The target is a 4-hydroxybenzoyl-CoA thioesterase family protein from Geobacteraceae; the sequence shown may be one domain of it. Enzymes of this family cut thioester bonds that link acyl groups to coenzyme A.

Target sequence: MEQFRYYLRVRYYECDAQKVVYNANYANYAGLATTEFLRTLAGWDLLQGDLDFMLVSQNVQWRSPARFDEVLEISVAVKEVGNSSLTIVTDFRSAGKDAVIASAETVRVLVDAKTLQKVEIPPELRRAFEKGAPGVVMDHAGYLQLDDFVFS

The site is the active-site region. A strand, Val136 to Asp139, runs through it, with Gly135 in the loop just before. On one side lie Leu144, Leu146 and the aromatic residues Phe149 and Phe151; on the other are Arg39, Thr40, Leu41 and Trp44. Much of this surface is greasy, with exposed backbone and a few charges such as Glu2 and Arg39.

The binder is a 69-residue helical miniprotein with one short strand. Every structure here is computed, and whatever is said about binding is a model's prediction, not a measurement.

Starting design: MKTEKEYEKLFLYLYRQAAKSGVRFTSMKAFLDFYERHKKNLSYLKEILSDEQIKLLSEVYDYFVILKQ

In silico complex, binder last:
Amino acid sequence: MEQFRYYLRVRYYECDAQKVVYNANYANYAGLATTEFLRTLAGWDLLQGDLDFMLVSQNVQWRSPARFDEVLEISVAVKEVGNSSLTIVTDFRSAGKDAVIASAETVRVLVDAKTLQKVEIPPELRRAFEKGAPGVVMDHAGYLQLDDFVFS
Amino acid sequence: MKTEKEYEKLFLYLYRQAAKSGVRFTSMKAFLDFYERHKKNLSYLKEILSDEQIKLLSEVYDYFVILKQ
Repeated sequence: MEQFRYYLRVRYYECDAQKVVYNANYANYAGLATTEFLRTLAGWDLLQGDLDFMLVSQNVQWRSPARFDEVLEISVAVKEVGNSSLTIVTDFRSAGKDAVIASAETVRVLVDAKTLQKVEIPPELRRAFEKGAPGVVMDHAGYLQLDDFVFS
Repeated sequence: MKTEKEYEKLFLYLYRQAAKSGVRFTSMKAFLDFYERHKKNLSYLKEILSDEQIKLLSEVYDYFVILKQ
């Protein structure tokens, strides 16, 4: 399955003195990629008003380092849609390479934005999460070039 | 009525316009499925395309998804 992809460039402030990304910034990168993924779904408007997600858990695995000025390719996939919860996996790669250098699993719970009480995911939003955003790419690094498009 | 080749050129134009907003698609199917998801509420499409471009995209969608089947 072709997953939603997000490209970002590692900035100086995200790194340690050896110009290696601080491990904690992968959680921030997962948040950035997930927000852009959700922005491309039907029902995004519902998340701008009366409904909101609360992050309830996050697990990050670090396998190998990324460096300052590197472009990260971040894939976003929905792992599970619960009654009120959404589990998303983000896999990090150096752009153009196959090896996963880090991975995050993030669980969010849908709440009423004012009361913060848990609510059921509406059917329209559930369908949007289950479909995902296959073949959609958000390039905030300027990494991709516009090549000839092949119709299929 | 436009030919298939004319619709393909129109698609490519719209693809490139969306790419200027940073949103790209790996296939025609991916873009047209994206339109299908957003055609009932255009708020996000209006962030990446003009009203005229959205109208053209609906014509491309009708041709390739509805009429050409």

Each step below changes the parent, meaning the best design so far. If a step comes out ahead, it becomes the new parent.

Q: Thr26 sits in the binder's loop after the short strand. What does T26W do?

A: Predicted binding is far weaker, so the parent stays. In the parent, Thr26 hydrogen-bonds to the target's Glu2, touches Gly135 and pairs with it backbone to backbone. With Trp26 the model no longer settles on a reliable arrangement, so its contacts can't be read. A likely reason is size: tryptophan is much bulkier than threonine.

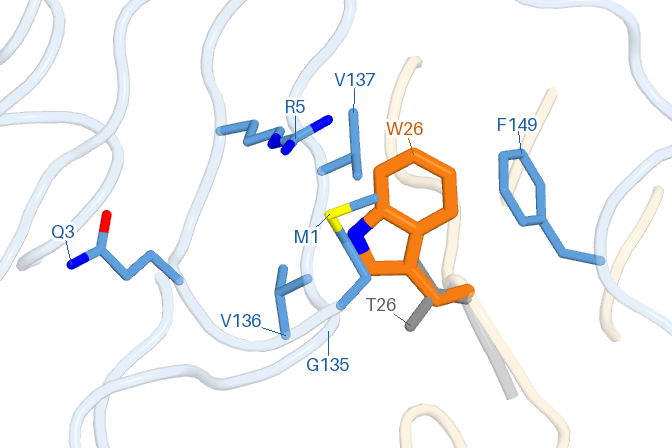
T26W in close-up, with the old side chain gray, the new one orange and target residues including Gly135, Val136 and Phe149 blue. Dashes in these pictures mark polar contacts in a single prediction; the discussion ignores those that don't recur across predictions.

Q: Met28 opens the binder's helix 2, and Tyr44 lies in helix 3. What happens with M28I/Y44Q?

A: The pair is predicted to be deleterious, and the parent is kept. Met28 rests against the target's Phe151, while Ile28 only grazes Phe149. Tyr44 covers the target's Arg39 and Thr40; Gln44 leans on Trp44 instead. Glutamine lacks an aromatic ring, which may matter, but this step cannot say which swap does the harm.

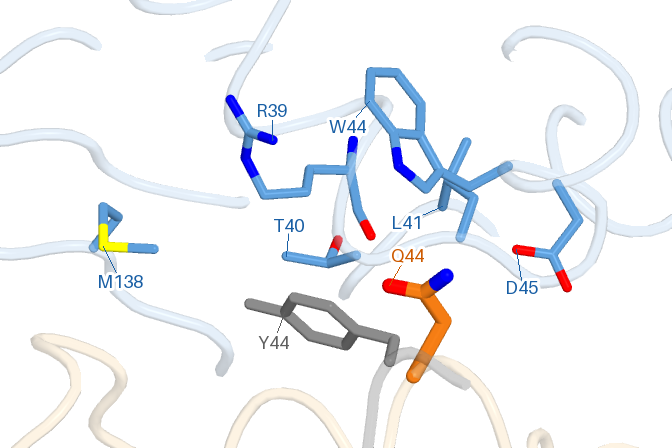
Y44Q in close-up, with the target's Arg39, Thr40 and Trp44 among the residues drawn.

Q: Tyr15 is on the binder's helix 1, across from the target's Leu146 and Phe149. What does Y15D/M28R do?

A: It comes out behind in the prediction, and the parent is unchanged. Asp15 keeps only a faint contact with Phe149 and loses Leu146. Arg28 meets Phe151 and Ser152 only lightly. Nearby, the binder's Thr26 gives up its hydrogen bond to Glu2. Charged side chains probably suit this greasy patch poorly, though the two swaps are not separated.

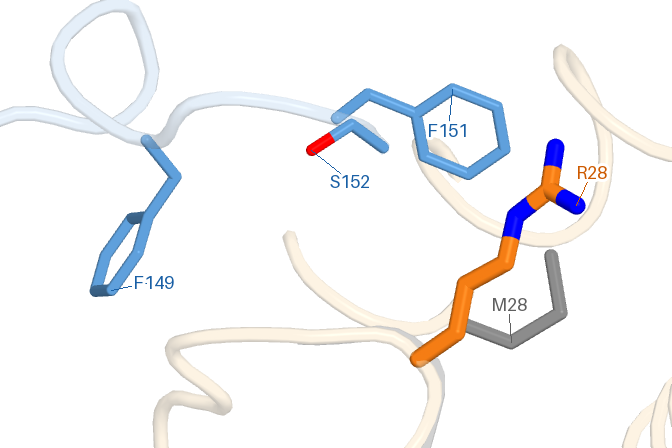
M28R in close-up, beside the target's Phe149, Phe151 and Ser152.

Q: Arg24 lies on the binder's short strand, with its side chain near the target's Leu144 and Leu146. What does R24F do?

A: Predicted affinity rises by a large margin, and this design becomes the parent. Arg24's side chain hydrogen-bonds to the backbone of Leu144; Phe24 loses that bond. It still covers Leu144 and Leu146, adds Asp139, and keeps the backbone pairing with Val137. The inference is that a nonpolar ring suits the two leucines better than a charged chain does.

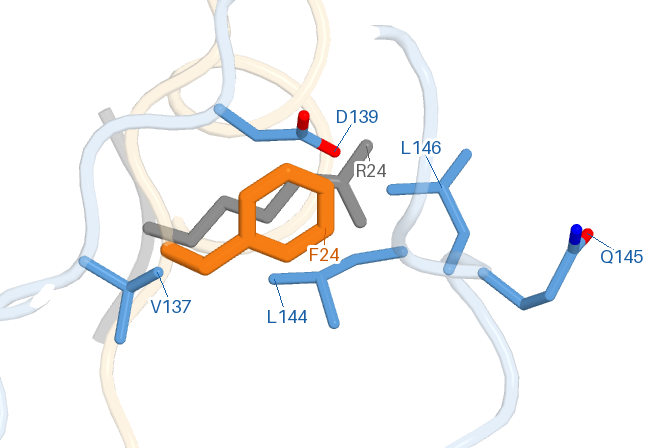
R24F in close-up, with the target's Val137, Asp139, Leu144 and Leu146 among the residues drawn.

Q: Phe24 now holds that strand position. What does F24Y, which adds a hydroxyl to the ring, do?

A: It is predicted to be neutral, so the parent stays. Tyr24 keeps all of Phe24's contacts, reaches the target's Phe149 and hydrogen-bonds to the backbone of Leu144. The binder's Tyr15 also gains a hydrogen bond to the backbone of Leu146. These additions bring no predicted gain, and the contacts don't show why.

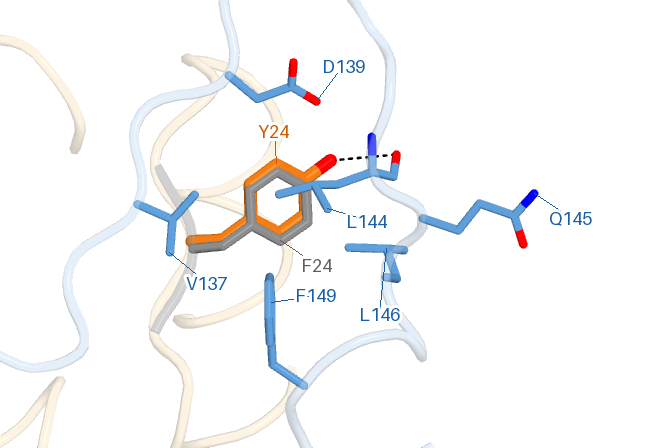
F24Y in close-up, with the target's Asp139, Leu144, Leu146 and Phe149 among the residues drawn.

Q: Phe11 is on the binder's helix 1, facing the target's Phe149 and Phe151. What does F11L do?

A: Predicted binding is weaker, and the parent is kept. Phe11 touches both target phenylalanines, whereas Leu11 holds no lasting contact with the target. Leucine is greasy too, but it is smaller and has no ring, which probably leaves the aromatic pair less well covered.

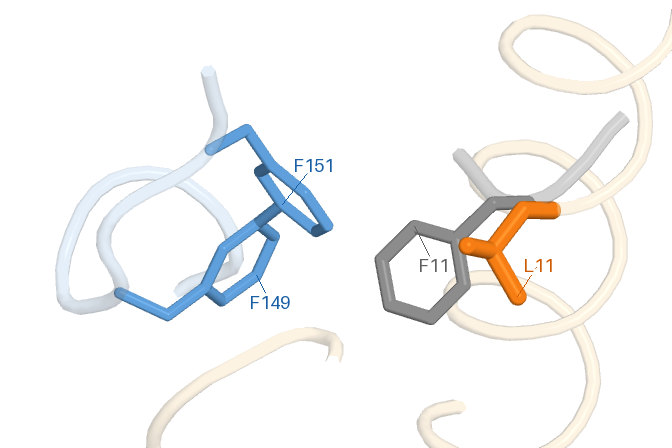
F11L in close-up, beside the target's Phe149 and Phe151.

Q: Val23 sits next to Phe24 on the binder's strand, against the target's Met138. What does V23I do?

A: The swap is expected to help, and the design carrying it becomes the parent. Ile23 keeps the contact with Met138 and adds one with Val136. The binder's Tyr15 also touches Leu146. The slightly larger nonpolar side chain probably covers more of the target's strand.

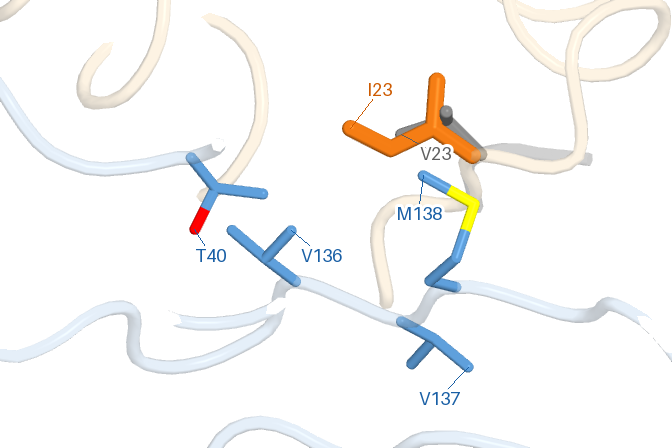
V23I in close-up, with the target's Thr40, Val136 and Met138 among the residues drawn.

Q: Ala30 is on the binder's helix 2 against the target's Gly135, while Glu47 on helix 3 has no steady target contact. What does A30G/E47M do?

A: It falls far behind in the prediction, and the parent stays. Gly30 loses the contact with Gly135, and Met47 makes none of its own. The binder's His38 also comes away from Leu41. Glycine has no side chain to offer, a plausible part of the loss, but the step leaves the blame undivided.

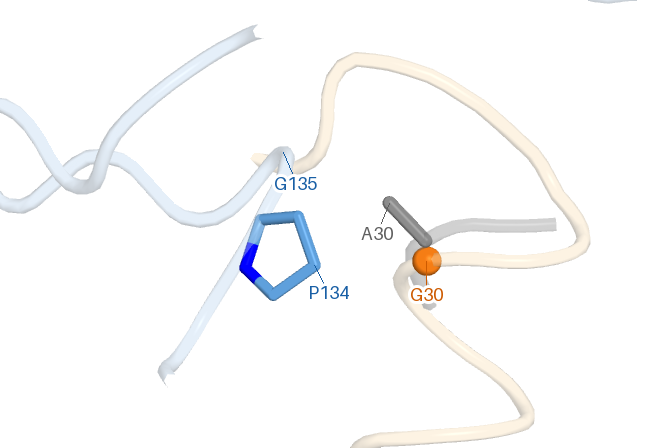
A30G in close-up, beside the target's Pro134 and Gly135.

Q: The strand position 24 holds Phe in the parent. What does F24W, a larger aromatic, do?

A: The prediction shows no real change, so the parent is kept. Trp24 keeps the backbone pairing with the target's Val137 and still covers Leu144, Leu146 and Phe149. It trades Asp139 for Gln145, and the binder's Tyr15 loses Leu146. One greasy ring seems able to stand in for another here.

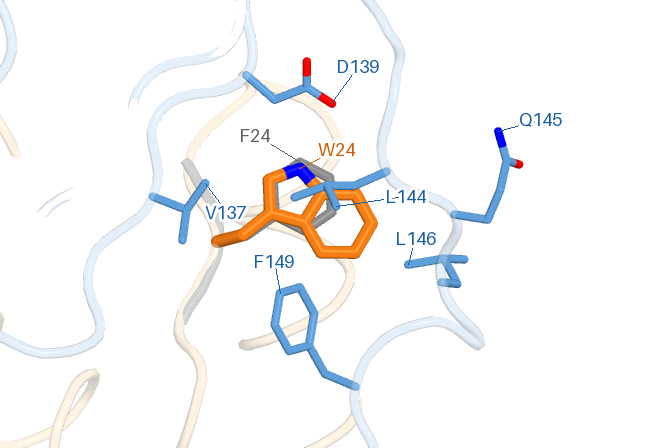
F24W in close-up, with the target's Asp139, Leu144, Gln145 and Phe149 among the residues drawn.

Q: Ile23 faces the target's Val136 and Met138. What does I23Y do?

A: It is predicted to be deleterious, and Ile23 stays in the parent. Tyr23 keeps both contacts and adds the target's Thr40. Elsewhere, though, the binder's Tyr15 loses Leu146 and His38 loses Leu41. The bulkier ring may disturb its surroundings, so its own extra contact does not pay off.

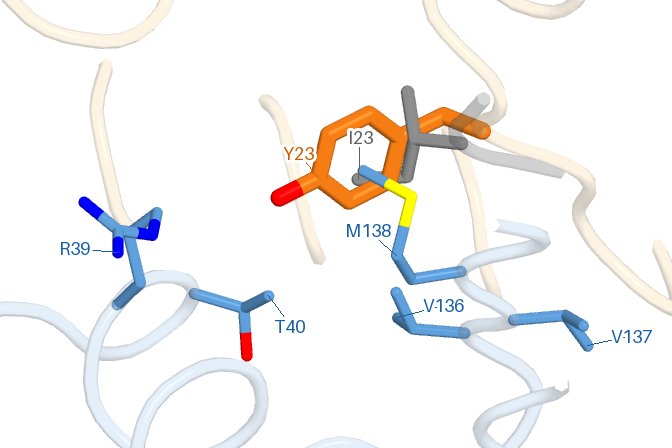
I23Y in close-up, with the target's Thr40, Val136 and Met138 among the residues drawn.

Q: Tyr44 on the binder's helix 3 lies over the target's Arg39 and Thr40. What does Y44T do on its own?

A: Predicted affinity falls, and the parent stays. Thr44 only brushes Arg39 and Trp44, and the contact with Thr40 is gone. Threonine is much smaller than tyrosine and has no ring, so it probably covers too little of this area.

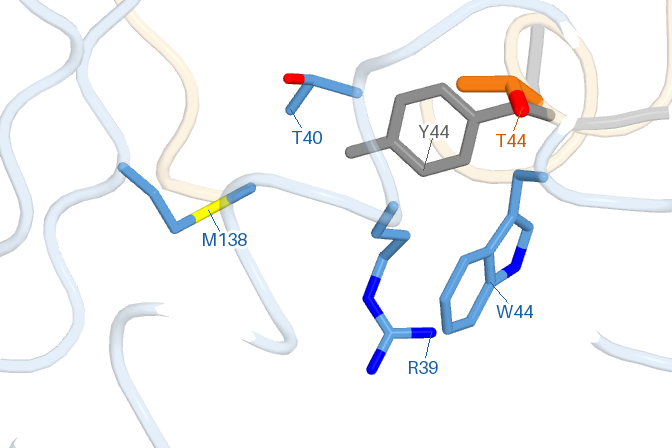
Y44T in close-up, with the target's Arg39, Thr40 and Trp44 among the residues drawn.

Q: What does A30G do without a partner swap?

A: It is again expected to hurt, and badly; the parent is unchanged. The contact between Ala30 and the target's Gly135 disappears, and Gly30 puts nothing in its place. This step isolates the glycine, which is enough by itself for a large predicted loss. Besides losing a methyl group, glycine tends to loosen a helix, which may contribute.

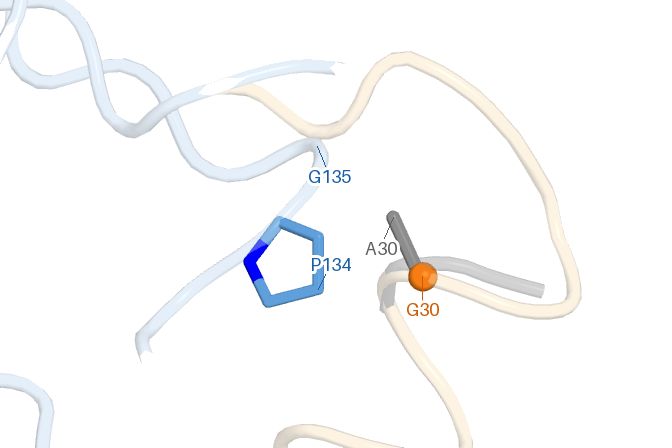
A30G alone in close-up, beside the target's Pro134 and Gly135.

Q: Phe34 is on the binder's helix 2, against the target's Thr40. What does F34W do?

A: The swap is predicted to be neutral, so the parent is kept. Trp34 touches Thr40 only lightly, a weaker contact than Phe34 makes. Meanwhile the side chain of the binder's Arg37 gains a hydrogen bond to the backbone of Thr40. The two changes may offset each other.

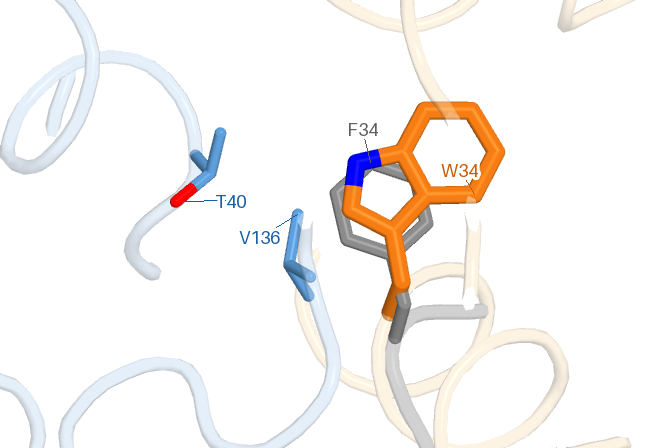
F34W in close-up, beside the target's Thr40 and Val136.

Q: Tyr15 on helix 1 meets the target's Leu146 and Phe151, and Arg37 on helix 2 skims the loops near Thr40 and Gly132. What does Y15Q/R37Q do?

A: The pair comes out behind in the prediction, and the parent stays. Tyr15 gives up its contacts with Leu146 and Phe151, along with a hydrogen bond to the backbone of Leu146; Gln15 bonds to the backbone of Phe149 instead. Gln37 touches the target as faintly as Arg37 did. Losing the aromatic ring at 15 is the likelier cause, but the step does not prove it.

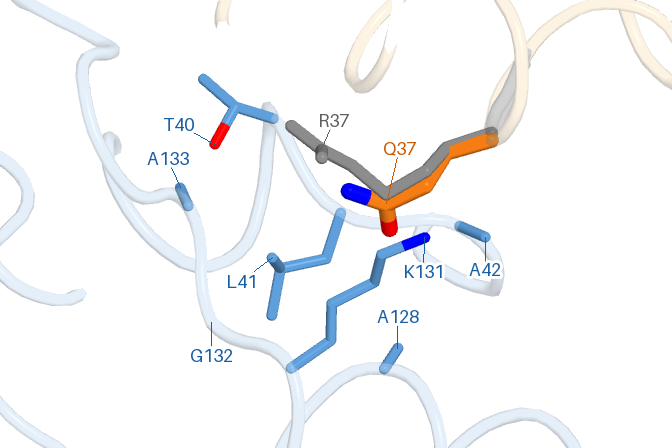
R37Q in close-up, with the target's Thr40, Leu41, Ala42 and Gly132 among the residues drawn.

Q: Met28 has only a light contact with the target's Phe151 in the parent. What does M28A do?

A: Predicted binding is weaker, and methionine is retained. Ala28 actually sits more firmly against Phe151, so the local contact does not explain the loss. The binder's Tyr15 does come away from Leu146, which may be part of it.

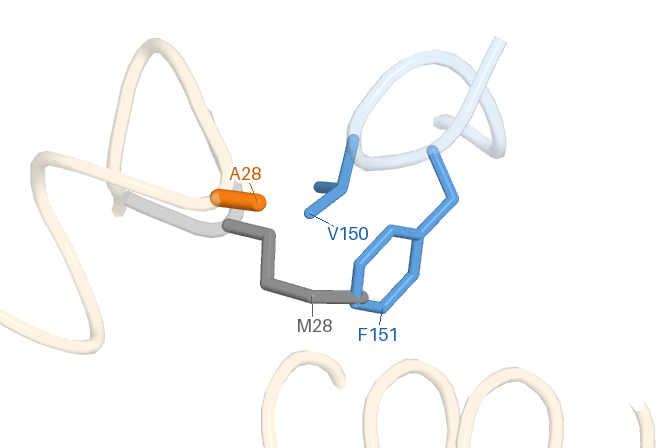
M28A in close-up, beside the target's Val150 and Phe151.

Q: His38 is on the binder's helix 2, near the target's Thr40 and Leu41, while Asp51 on helix 4 has no steady target contact. What does H38V/D51E do?

A: It comes out ahead in the prediction and becomes the parent. Val38 keeps Thr40 but loses Leu41 and the side-chain hydrogen bond to Thr40's backbone. Around it, the binder's Phe34 gains Val136, and Arg37 gains Ala133 and a hydrogen bond to the backbone of Thr40. The binder's Asn41 loses its bond to Asp45. Valine's smaller, nonpolar side chain may allow this rearrangement, but the two swaps are not separated; Glu51 makes no steady contact either.

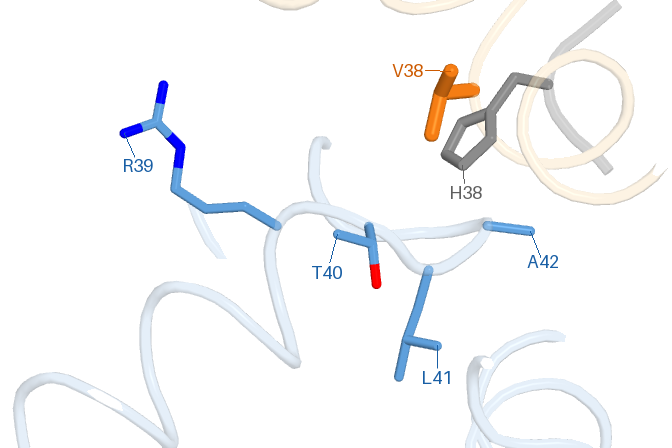
H38V in close-up, beside the target's Arg39, Thr40, Leu41 and Ala42.

The best design overall is this one, carrying V23I/R24F/H38V/D51E. Its predicted binding is much stronger than that of the starting design.

Final design: MKTEKEYEKLFLYLYRQAAKSGIFFTSMKAFLDFYERVKKNLSYLKEILSEEQIKLLSEVYDYFVILKQ

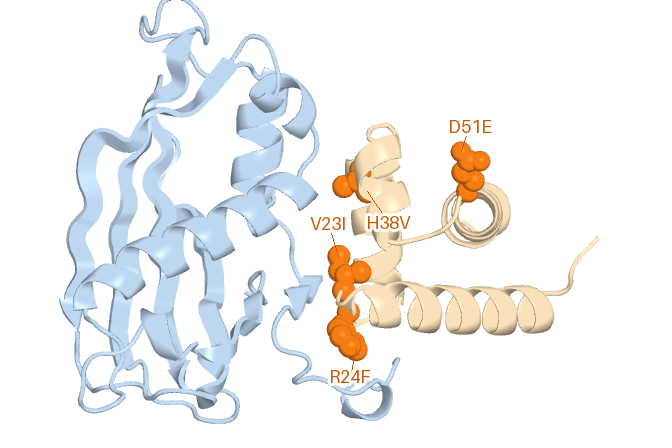
The whole final complex, with the target pale blue, the binder pale orange and the side chains that differ from the start as orange spheres.

What does this target want from a binder? The predictions favor a greasy, well-fitted face set around a short strand. At position 24, an aromatic side chain suits the target's Leu144 and Leu146: Phe, Tyr and Trp score alike, and Phe is well ahead of Arg. At 23, a mid-sized branched side chain does best against Val136 and Met138, with Ile ahead of both Val and Tyr.

On helix 1, Phe11 is favored over Leu beside the target's aromatic pair. Tyr15 also looks worth keeping, though Asp and Gln were tried there only alongside other swaps. On helix 2, Ala30 should stay, since glycine is costly even alone. Met28 is favored over Ala, and Phe34 tolerates Trp. Val38 is promising but shares its credit with Glu51. On helix 3, Tyr44 is favored over Thr against Arg39 and Thr40. The final model also pairs Glu47 with Arg39 in a salt bridge, which no step tests by itself.

The predictions advise against tryptophan at 26, where Thr bonds to Glu2 and pairs with Gly135, and against shrinking the aromatic contacts at 11 and 44. They also warn that an added contact is not always a gain: Tyr23 and Ala28 each improve a local touch and still fall behind.